Researcher: The target is the bacterial transcriptional regulator MraZ.

Target sequence: MLNLLGEYQCKLDAKGRLGLPSGLRKQLGEAEKMGFVLNRDIFEACLVLYPSEEWKKISKQVAGLNRFVKKNAMFIRRFNNGATPVELDASARINMPPRLMEYAGLEKEVIVIGNGERIEIWDKAKYESFMDEDVDFASLSEEVMGGLDQDVDA

Starting minibinder: SIAPVLEALLEIIRALKDGEGDPSDLLDALEDIYFSLIETNASPEDRERVRERMRAIRRLIFRRYRSQ

Predicted structure:
Amino acid sequence: MLNLLGEYQCKLDAKGRLGLPSGLRKQLGEAEKMGFVLNRDIFEACLVLYPSEEWKKISKQVAGLNRFVKKNAMFIRRFNNGATPVELDASARINMPPRLMEYAGLEKEVIVIGNGERIEIWDKAKYESFMDEDVDFASLSEEVMGGLDQDVDA
Amino acid sequence: SIAPVLEALLEIIRALKDGEGDPSDLLDALEDIYFSLIETNASPEDRERVRERMRAIRRLIFRRYRSQ
Repeated sequence: MLNLLGEYQCKLDAKGRLGLPSGLRKQLGEAEKMGFVLNRDIFEACLVLYPSEEWKKISKQVAGLNRFVKKNAMFIRRFNNGATPVELDASARINMPPRLMEYAGLEKEVIVIGNGERIEIWDKAKYESFMDEDVDFASLSEEVMGGLDQDVDA
Repeated sequence: SIAPVLEALLEIIRALKDGEGDPSDLLDALEDIYFSLIETNASPEDRERVRERMRAIRRLIFRRYRSQ
């Protein structure tokens, strides 16, 4: 079971390739050889690099959604049309698809993050803004509890 | 009803507050909750509001990875 950890500052090269950090490669072990899928994140404007086994799990979960609901069919379509199989080259680099780089707003400096069973790739400036936003437990709990009170009243 | 989704989110928030749970397990749980939200009849506005709370929770989980 993968438990990928670590935050790494990386740079895209002139050809739009991204070298996978050696620390993550060591943690991936044999999974590195099984291939990857790069896709848009479902929450943030960043990219997710899924090891193939993790991709099989999430794509099965997405395929299991009730596609007779129009908004689910639209989500399934968007999720699938962003997915791009990628492989590491001999120098352990990934060729980043231009449309995915544009989606995530990737410039030269990126942050690569081990995140359990998957890897996230962020534009550095966007990542730092994401991590700098004020969020605390009390405010978050109040907001969620407020939604619960509202739903119960309905 | 989105009440079960909101209750599950509160459990993740409690686990984070108490320092319980491995961050990767919490991310997996949060993703499962998101797919549960998609299966509800929630309005687009409620769905987006809950999604924004999930993003805040994800940020707290990421901070725990960073501090680890």

Modeller: All structures and effects on binding here are computed estimates, untested by experiment.

Researcher: Is mutating Ile38 to Gln, in the binder's second helix, likely to hurt the interaction?

Modeller: Yes, it likely hurts it. Ile38 rests against the target's Leu65 and Phe75. Glutamine keeps Leu65 and hydrogen-bonds through its backbone to target Asn72, but leaves Phe75. The binder's Arg51 also loses its hold on target Ile42 and Phe43, so the cost may extend beyond the mutated site. The starting design remains the current lead.

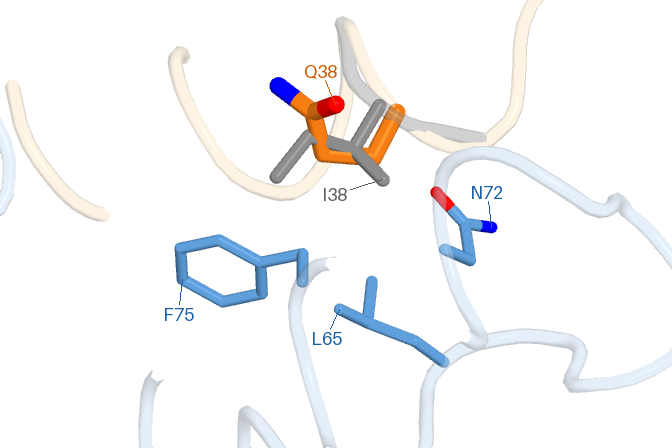
Ile38 to Gln beside target Leu65, Asn72 and Phe75, with the old side chain gray, the new one orange and target residues blue. Here and below, any dashes link polar atoms that lie close in one sampled model; the description keeps to bonds found in a majority of the models.

Researcher: Were the binder to carry Glu7 to Asn in its first helix, how would it fare?

Modeller: Likely on par with the current lead, which stays. Both side chains lie against the target's Leu148, a contact that appears not to need a negative charge.

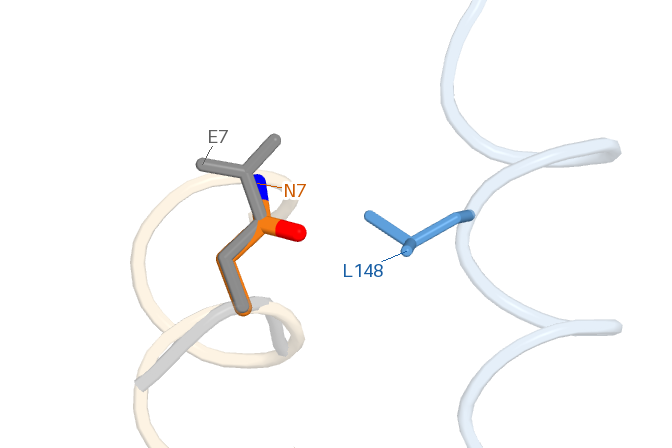
Glu7 to Asn beside target Leu148.

Researcher: Does Arg55 to Leu, in the third helix, impair binding?

Modeller: Yes, predicted binding is impaired, so arginine stays. It lies against the target's Phe43, hydrogen-bonds to that residue's backbone and forms a salt bridge with target Glu44. A leucine side chain can make neither polar interaction, which may explain the loss, but its placement is too uncertain to say what it touches.

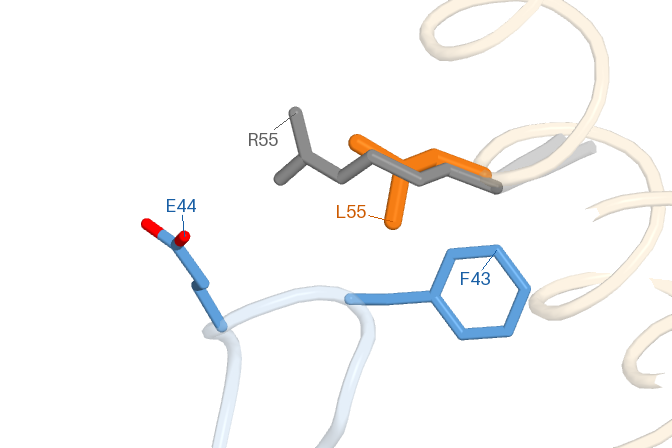
Arg55 to Leu beside target Phe43 and Glu44.

Researcher: In which direction does Arg58 to His, in the same helix, push binding?

Modeller: Downward, by prediction, and the mutation is dropped. Arg58 forms salt bridges with the target's Asp41 and Glu120 while resting on Phe43. Histidine only grazes target Phe43, Glu44, Glu120 and Phe130. Shorter and mostly uncharged, it seems poorly suited to this acidic patch.

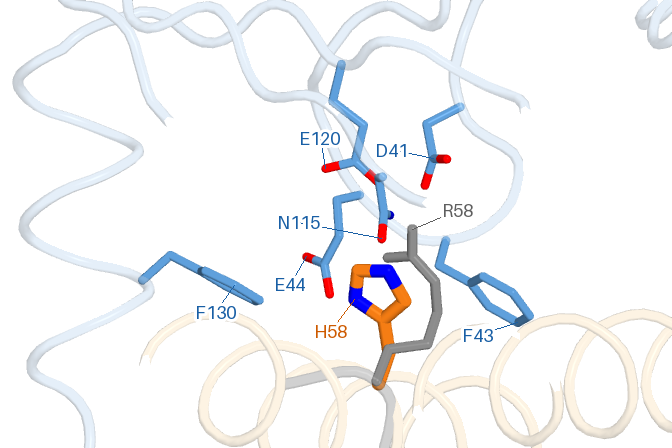
Arg58 to His among target Asp41, Phe43, Glu44, Glu120 and Phe130.

Researcher: Does Ala3 to Val, in the first helix, sacrifice binding strength?

Modeller: No, predicted strength is preserved, and the current lead stands. Ala3 makes a backbone hydrogen bond to the target's Asp151, while valine instead leans on target Leu148. The exchange looks roughly even.

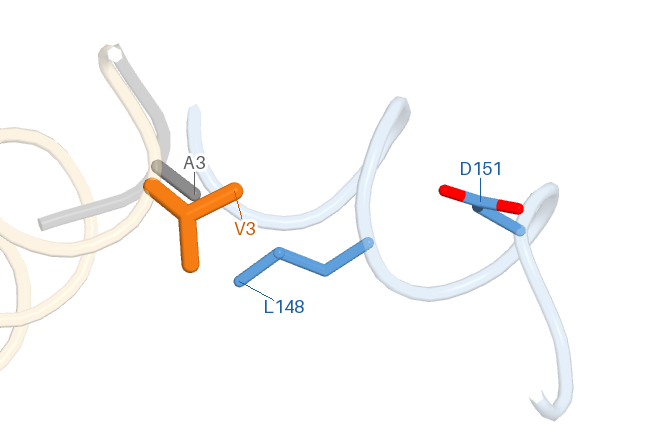
Ala3 to Val near target Leu148 and Asp151.

Researcher: Are Ser1 to Val, Glu39 to Val and Tyr65 to Phe together likely to hurt the interaction?

Modeller: Yes, they likely do, and none is kept. At the binder's tip, Val1 still bonds to target Asp151 through its backbone. In the second helix, Glu39 packs against the target's Leu65 and bonds to its Asn66 backbone, whereas valine merely brushes that area. In the third, Phe65 keeps target Asn115 but loses Leu5 and, lacking a hydroxyl, the bond to the Gly116 backbone. The cost cannot be assigned to any one mutation.

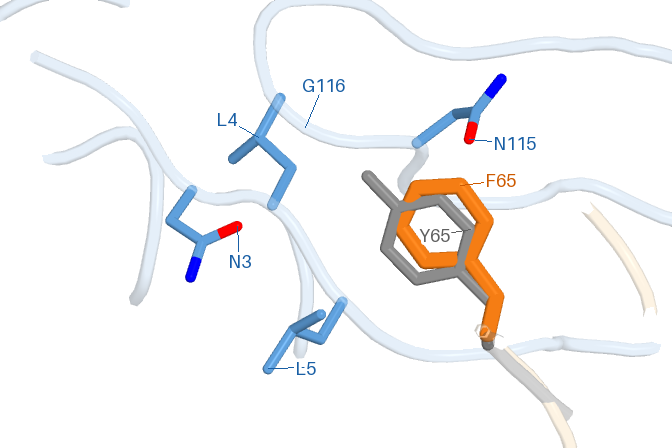
Tyr65 to Phe near target Leu5, Asn115 and Gly116.

Researcher: How would the binder fare with Tyr65 to Arg?

Modeller: Likely better, and it becomes the current lead. Arginine trades tyrosine's contacts with target Leu5 and Gly116 for packing against Ile113, a hydrogen bond to Asn115 and a salt bridge with Glu120. Nearby, the binder's Arg58 switches from target Glu120 to Glu44, and its Phe62 reaches target Trp122. A flexible side chain may fit these target strands better than a ring, though the gain need not come from charge.

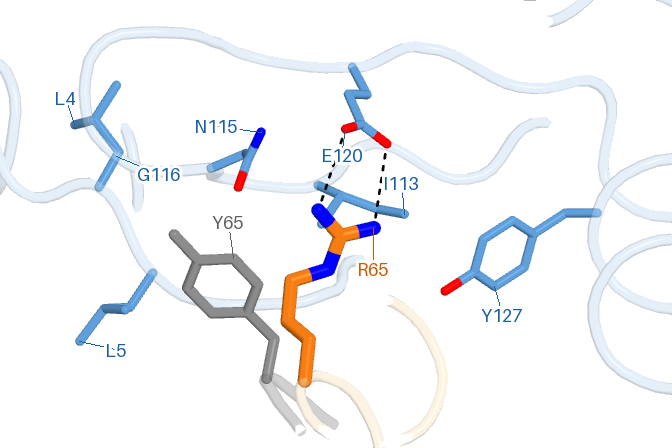
Tyr65 to Arg near target Leu5, Ile113, Asn115, Gly116 and Glu120.

Researcher: Does combining Ile38 to Gln, Arg51 to Phe and Arg63 to Lys impair binding?

Modeller: No, it is predicted to improve binding, and all three carry forward. Gln38 again gives up target Phe75 while touching Leu65 and Asn72. In the third helix, Phe51 replaces arginine's hydrogen bonds to the backbone of target Ile42 and Phe43 with hydrophobic packing against both. Lys63 retains arginine's bonds to the backbone of target Met131 and Glu133.

Gln38 alone was unfavorable when Arg51 lost its grip, so a ring at 51 may make it tolerable, but this step does not separate their effects.

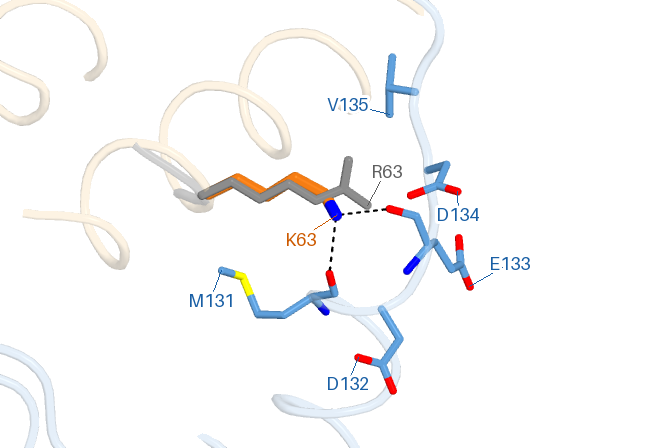
Arg63 to Lys beside target Met131 and Glu133.

Researcher: In which direction do Leu27 to Ser, Glu31 to Ile and Tyr34 to Phe, all in the second helix, push binding?

Modeller: Upward, in the prediction, giving a new current lead. Ser27, like leucine, only skims the target's Asn115. Ile31 surrenders glutamate's salt bridge with target Arg118, but the binder's Asp28 takes up that pairing. Phe34 keeps tyrosine's contacts with target Ile42, Phe43 and Phe75, and the binder's Leu30 now reaches Phe43 too. A less polar surface may suit that hydrophobic patch, although no single mutation can be credited.

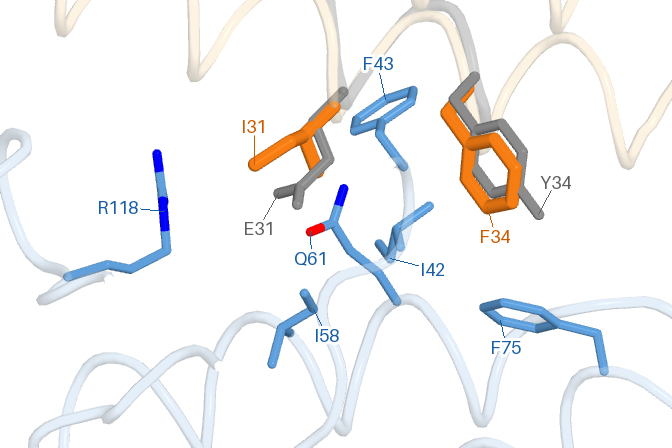
Tyr34 to Phe and Glu31 to Ile near target Ile42, Phe43, Phe75 and Arg118.

Researcher: Do Asp28 to Asn and Asp32 to Ser, on that same helix, sacrifice binding strength?

Modeller: No, modelled strength is preserved, but the pair is not adopted. Asn28 replaces the salt bridge to target Arg118 with hydrogen bonds to both Glu117 and Arg118. Ser32 loses aspartate's bond to target Gln61 and finds no stable partner. The effects may cancel, or both may be small.

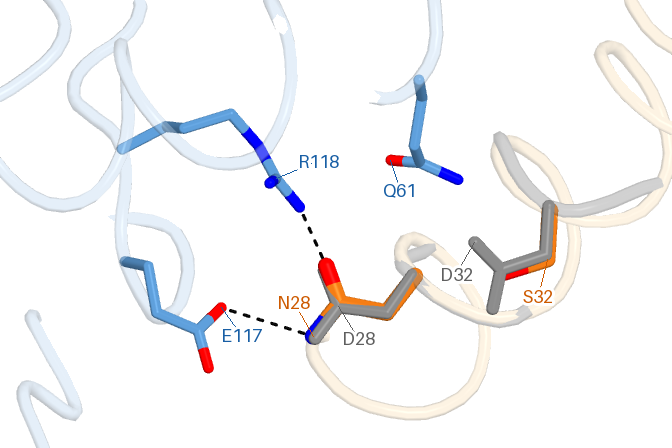
Asp28 to Asn and Asp32 to Ser near target Gln61, Glu117 and Arg118.

Researcher: Is Phe51 to Val with Arg58 to Ile likely to hurt the interaction?

Modeller: Yes, it likely hurts it, so both are discarded. Val51 falls away from the target's Ile42 and Phe43. Ile58 still touches target Phe43 but cannot form the salt bridges with Asp41 and Glu120, and the binder's Arg55 loses its bridge to target Glu44. Lost packing and lost charge pairing could both contribute.

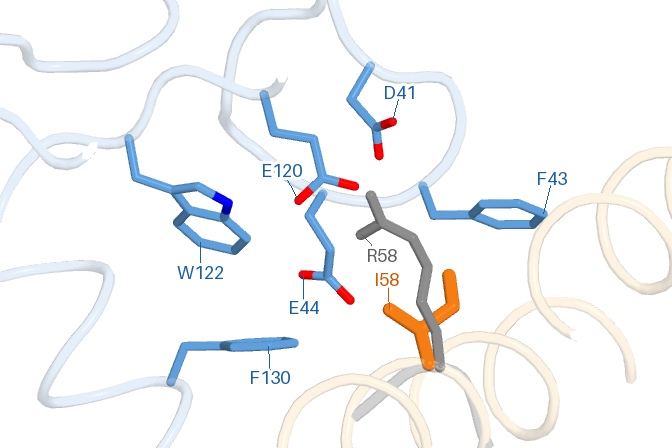
Arg58 to Ile among target Asp41, Phe43, Glu44 and Glu120.

Researcher: Were the binder to carry Asp28 to Asn and Arg58 to Lys, how would it fare?

Modeller: Likely better, and this becomes the current lead. Asn28 again trades a salt bridge for hydrogen bonds to target Glu117 and Arg118, while the binder's Ser24 and Ser27 gain bonds to target Gly116 and Asn115. Lys58 preserves the bridges to target Asp41 and Glu120 and extends its packing from Phe43 to Glu44 and Phe130. Set beside histidine and isoleucine, it suggests that 58 needs a long, positive side chain. Neither mutation appears alone, so the credit stays with the pair.

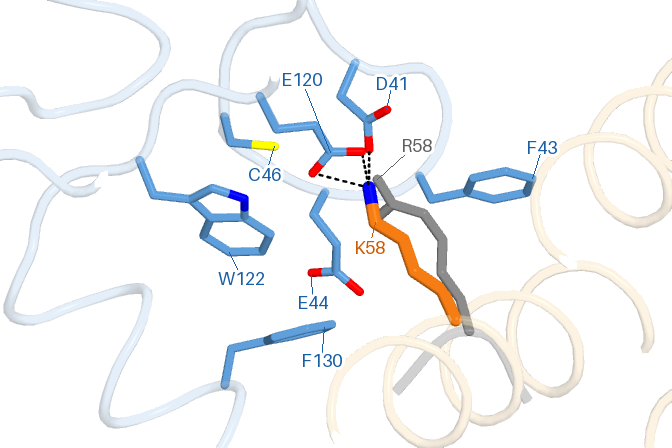
Arg58 to Lys among target Asp41, Phe43, Glu44, Glu120 and Phe130.

Researcher: Do Ala3 to Arg, Asn41 to Val and Phe62 to Met impair binding?

Modeller: No, predicted binding is left intact, and the current lead is unchanged. Arg3 exchanges the bond to target Asp151 for packing and a hydrogen bond at Leu148. Binder position 41, in a loop, has no lasting target contact either way. In the third helix, Met62 retains target Ile113, Phe130 and Met131 but loses Asn115, Glu120 and Tyr127. The retained hydrophobic contacts may be the ones that matter.

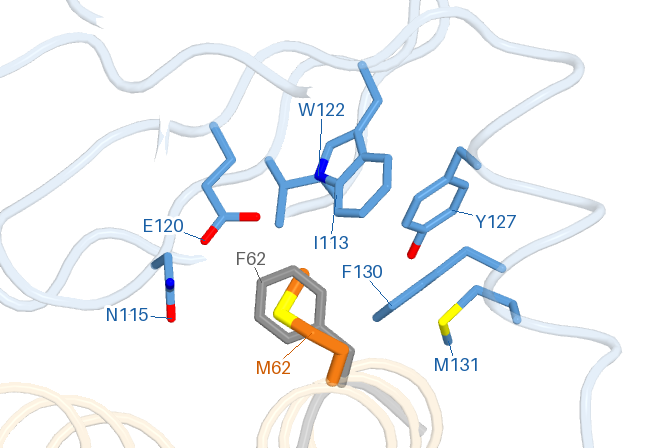
Phe62 to Met among target Ile113, Asn115, Glu120, Tyr127, Phe130 and Met131.

Researcher: In which direction do Ala3 to Arg, Arg53 to Ile and Arg65 to Leu push binding?

Modeller: Nowhere; predicted binding stays put, as does the current lead. Arg3 engages target Leu148, this time keeping the bond to Asp151. Ile53, in the third helix, loses the salt bridge to target Glu143 but still lies against Leu140, Glu143 and Val144. Leu65 stays against target Asn115 without arginine's hydrogen bond. Packing may be enough at both sites.

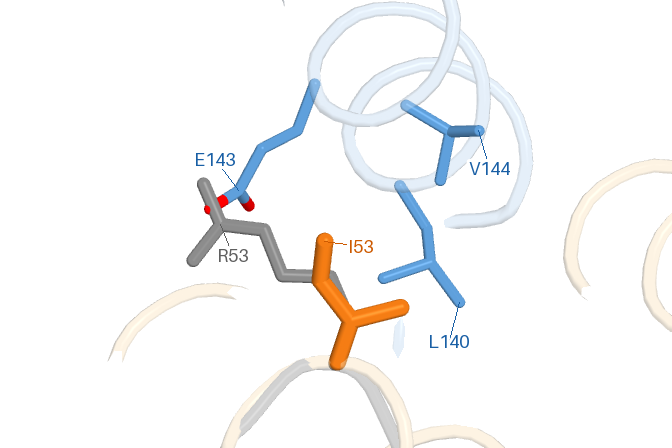
Arg53 to Ile beside target Leu140, Glu143 and Val144.

Researcher: Do just Ala3 to Arg and Arg65 to Leu sacrifice binding strength?

Modeller: No, computed strength is preserved, with no gain to carry forward. Arg3 again adds target Leu148, and Leu65 again touches target Asn115 without bonding to it. The outcome is the same with arginine or isoleucine at 53, so that salt bridge seems dispensable. In the current lead, Arg65 already lacks its earlier bridge to target Glu120, which may be why removing its charge costs little.

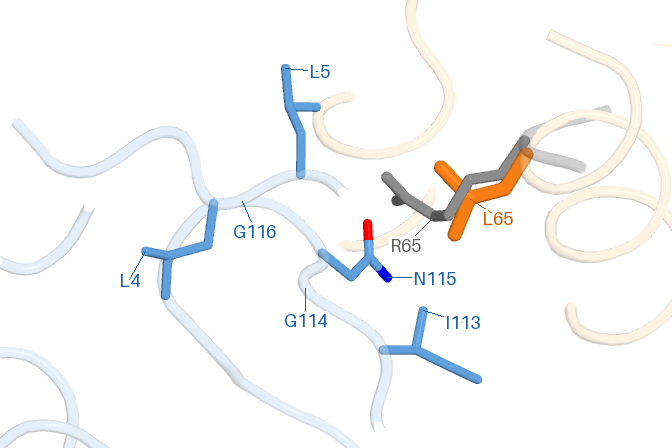
Arg65 to Leu near target Ile113, Asn115 and Gly116.

Researcher: Is Ala3 to Arg by itself likely to hurt the interaction?

Modeller: No, the interaction probably stays the same, and alanine remains. Arginine rests on target Leu148 and loses the backbone bond to Asp151, much as valine does. This suggests that it is not masking a penalty from the mutations it accompanied.

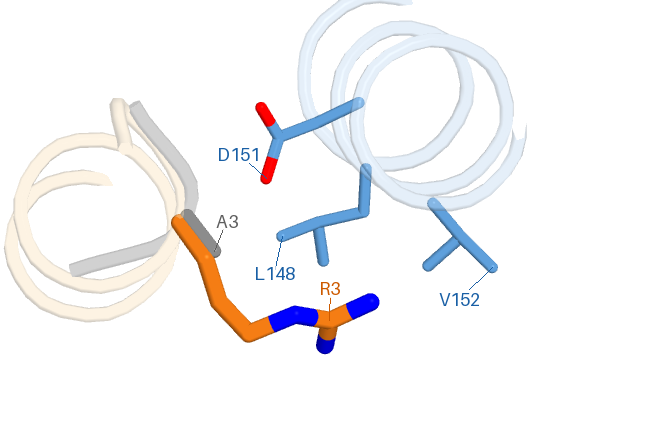
Ala3 to Arg near target Leu148 and Asp151.

Researcher: How would the binder fare with Ser24 to Gly and Phe62 to Met?

Modeller: Likely on par with the current lead, so neither is kept. Ser24, in the second helix, hydrogen-bonds to target Asn3 and the Gly116 backbone, which glycine only skirts. Met62 loses target Asn115 and Tyr127 but holds Ile113, Glu120, Phe130 and Met131. The binder's Arg65 gains a bond to the backbone of target Leu4, possibly offsetting the losses.

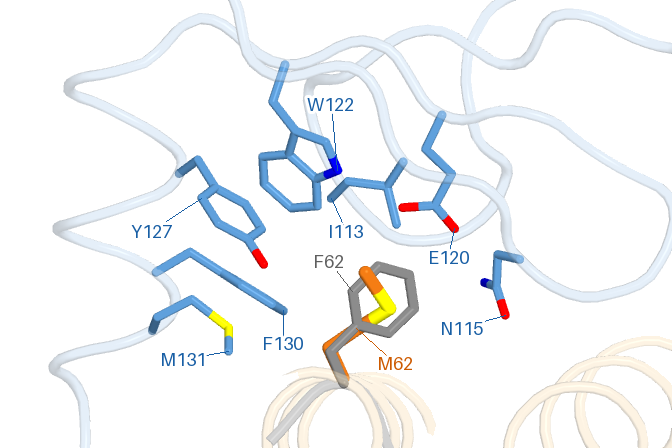
Phe62 to Met beside target Ile113, Asn115, Glu120, Tyr127, Phe130 and Met131.

Researcher: Which design is best overall?

Modeller: The one reached with Asp28 to Asn and Arg58 to Lys, which also carries Ser27, Ile31, Phe34, Gln38, Phe51, Lys63 and Arg65. It is predicted to bind far better than the start, with a confidently modelled interface.

Final sequence: SIAPVLEALLEIIRALKDGEGDPSDLSNALIDIFFSLQETNASPEDRERVFERMRAIKRLIFKRRRSQ

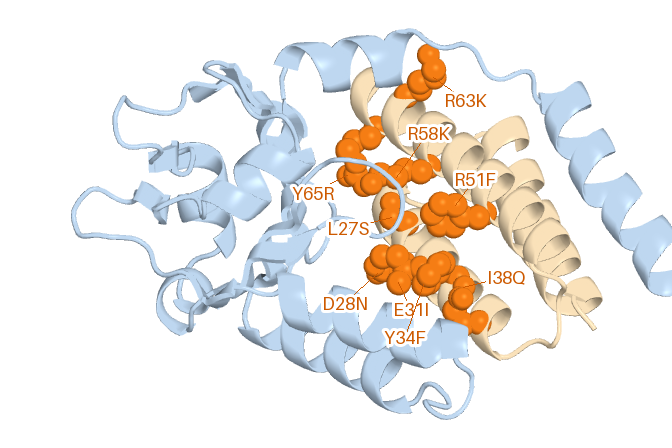
The whole final complex, with the target pale blue, the binder pale orange and side chains that differ from the start as orange spheres.

Researcher: What does this target want from a binder?

Modeller: The predictions favor hydrophobic cover over the target's Ile42 and Phe43, supplied by binder Leu30, Phe34, Phe35, Phe51 and Met54. Beside it, they favor long, positive side chains: Arg55 for target Glu44, and lysine or arginine at 58 for target Asp41 and Glu120.

Binder position 62 suits a large hydrophobic residue, phenylalanine or methionine, against target Ile113, Phe130 and Met131. At 65, arginine is favored over tyrosine, and leucine can stand in for it in the final design. Polar residues at 27 and 28 pair with the target's Asn115, Glu117 and Arg118. The binder's Leu6, Leu10, Ile13 and Leu16 cover the target from Phe137 to Leu148, though no step probes their importance. Binder positions 3, 7 and 53 appear tolerant.

The predictions argue against short or uncharged replacements at 55 and 58, and against glutamine at 38 as a lone change. Shrinking Phe51 and replacing Glu39 with valine are also suspect, though each appears only alongside other mutations.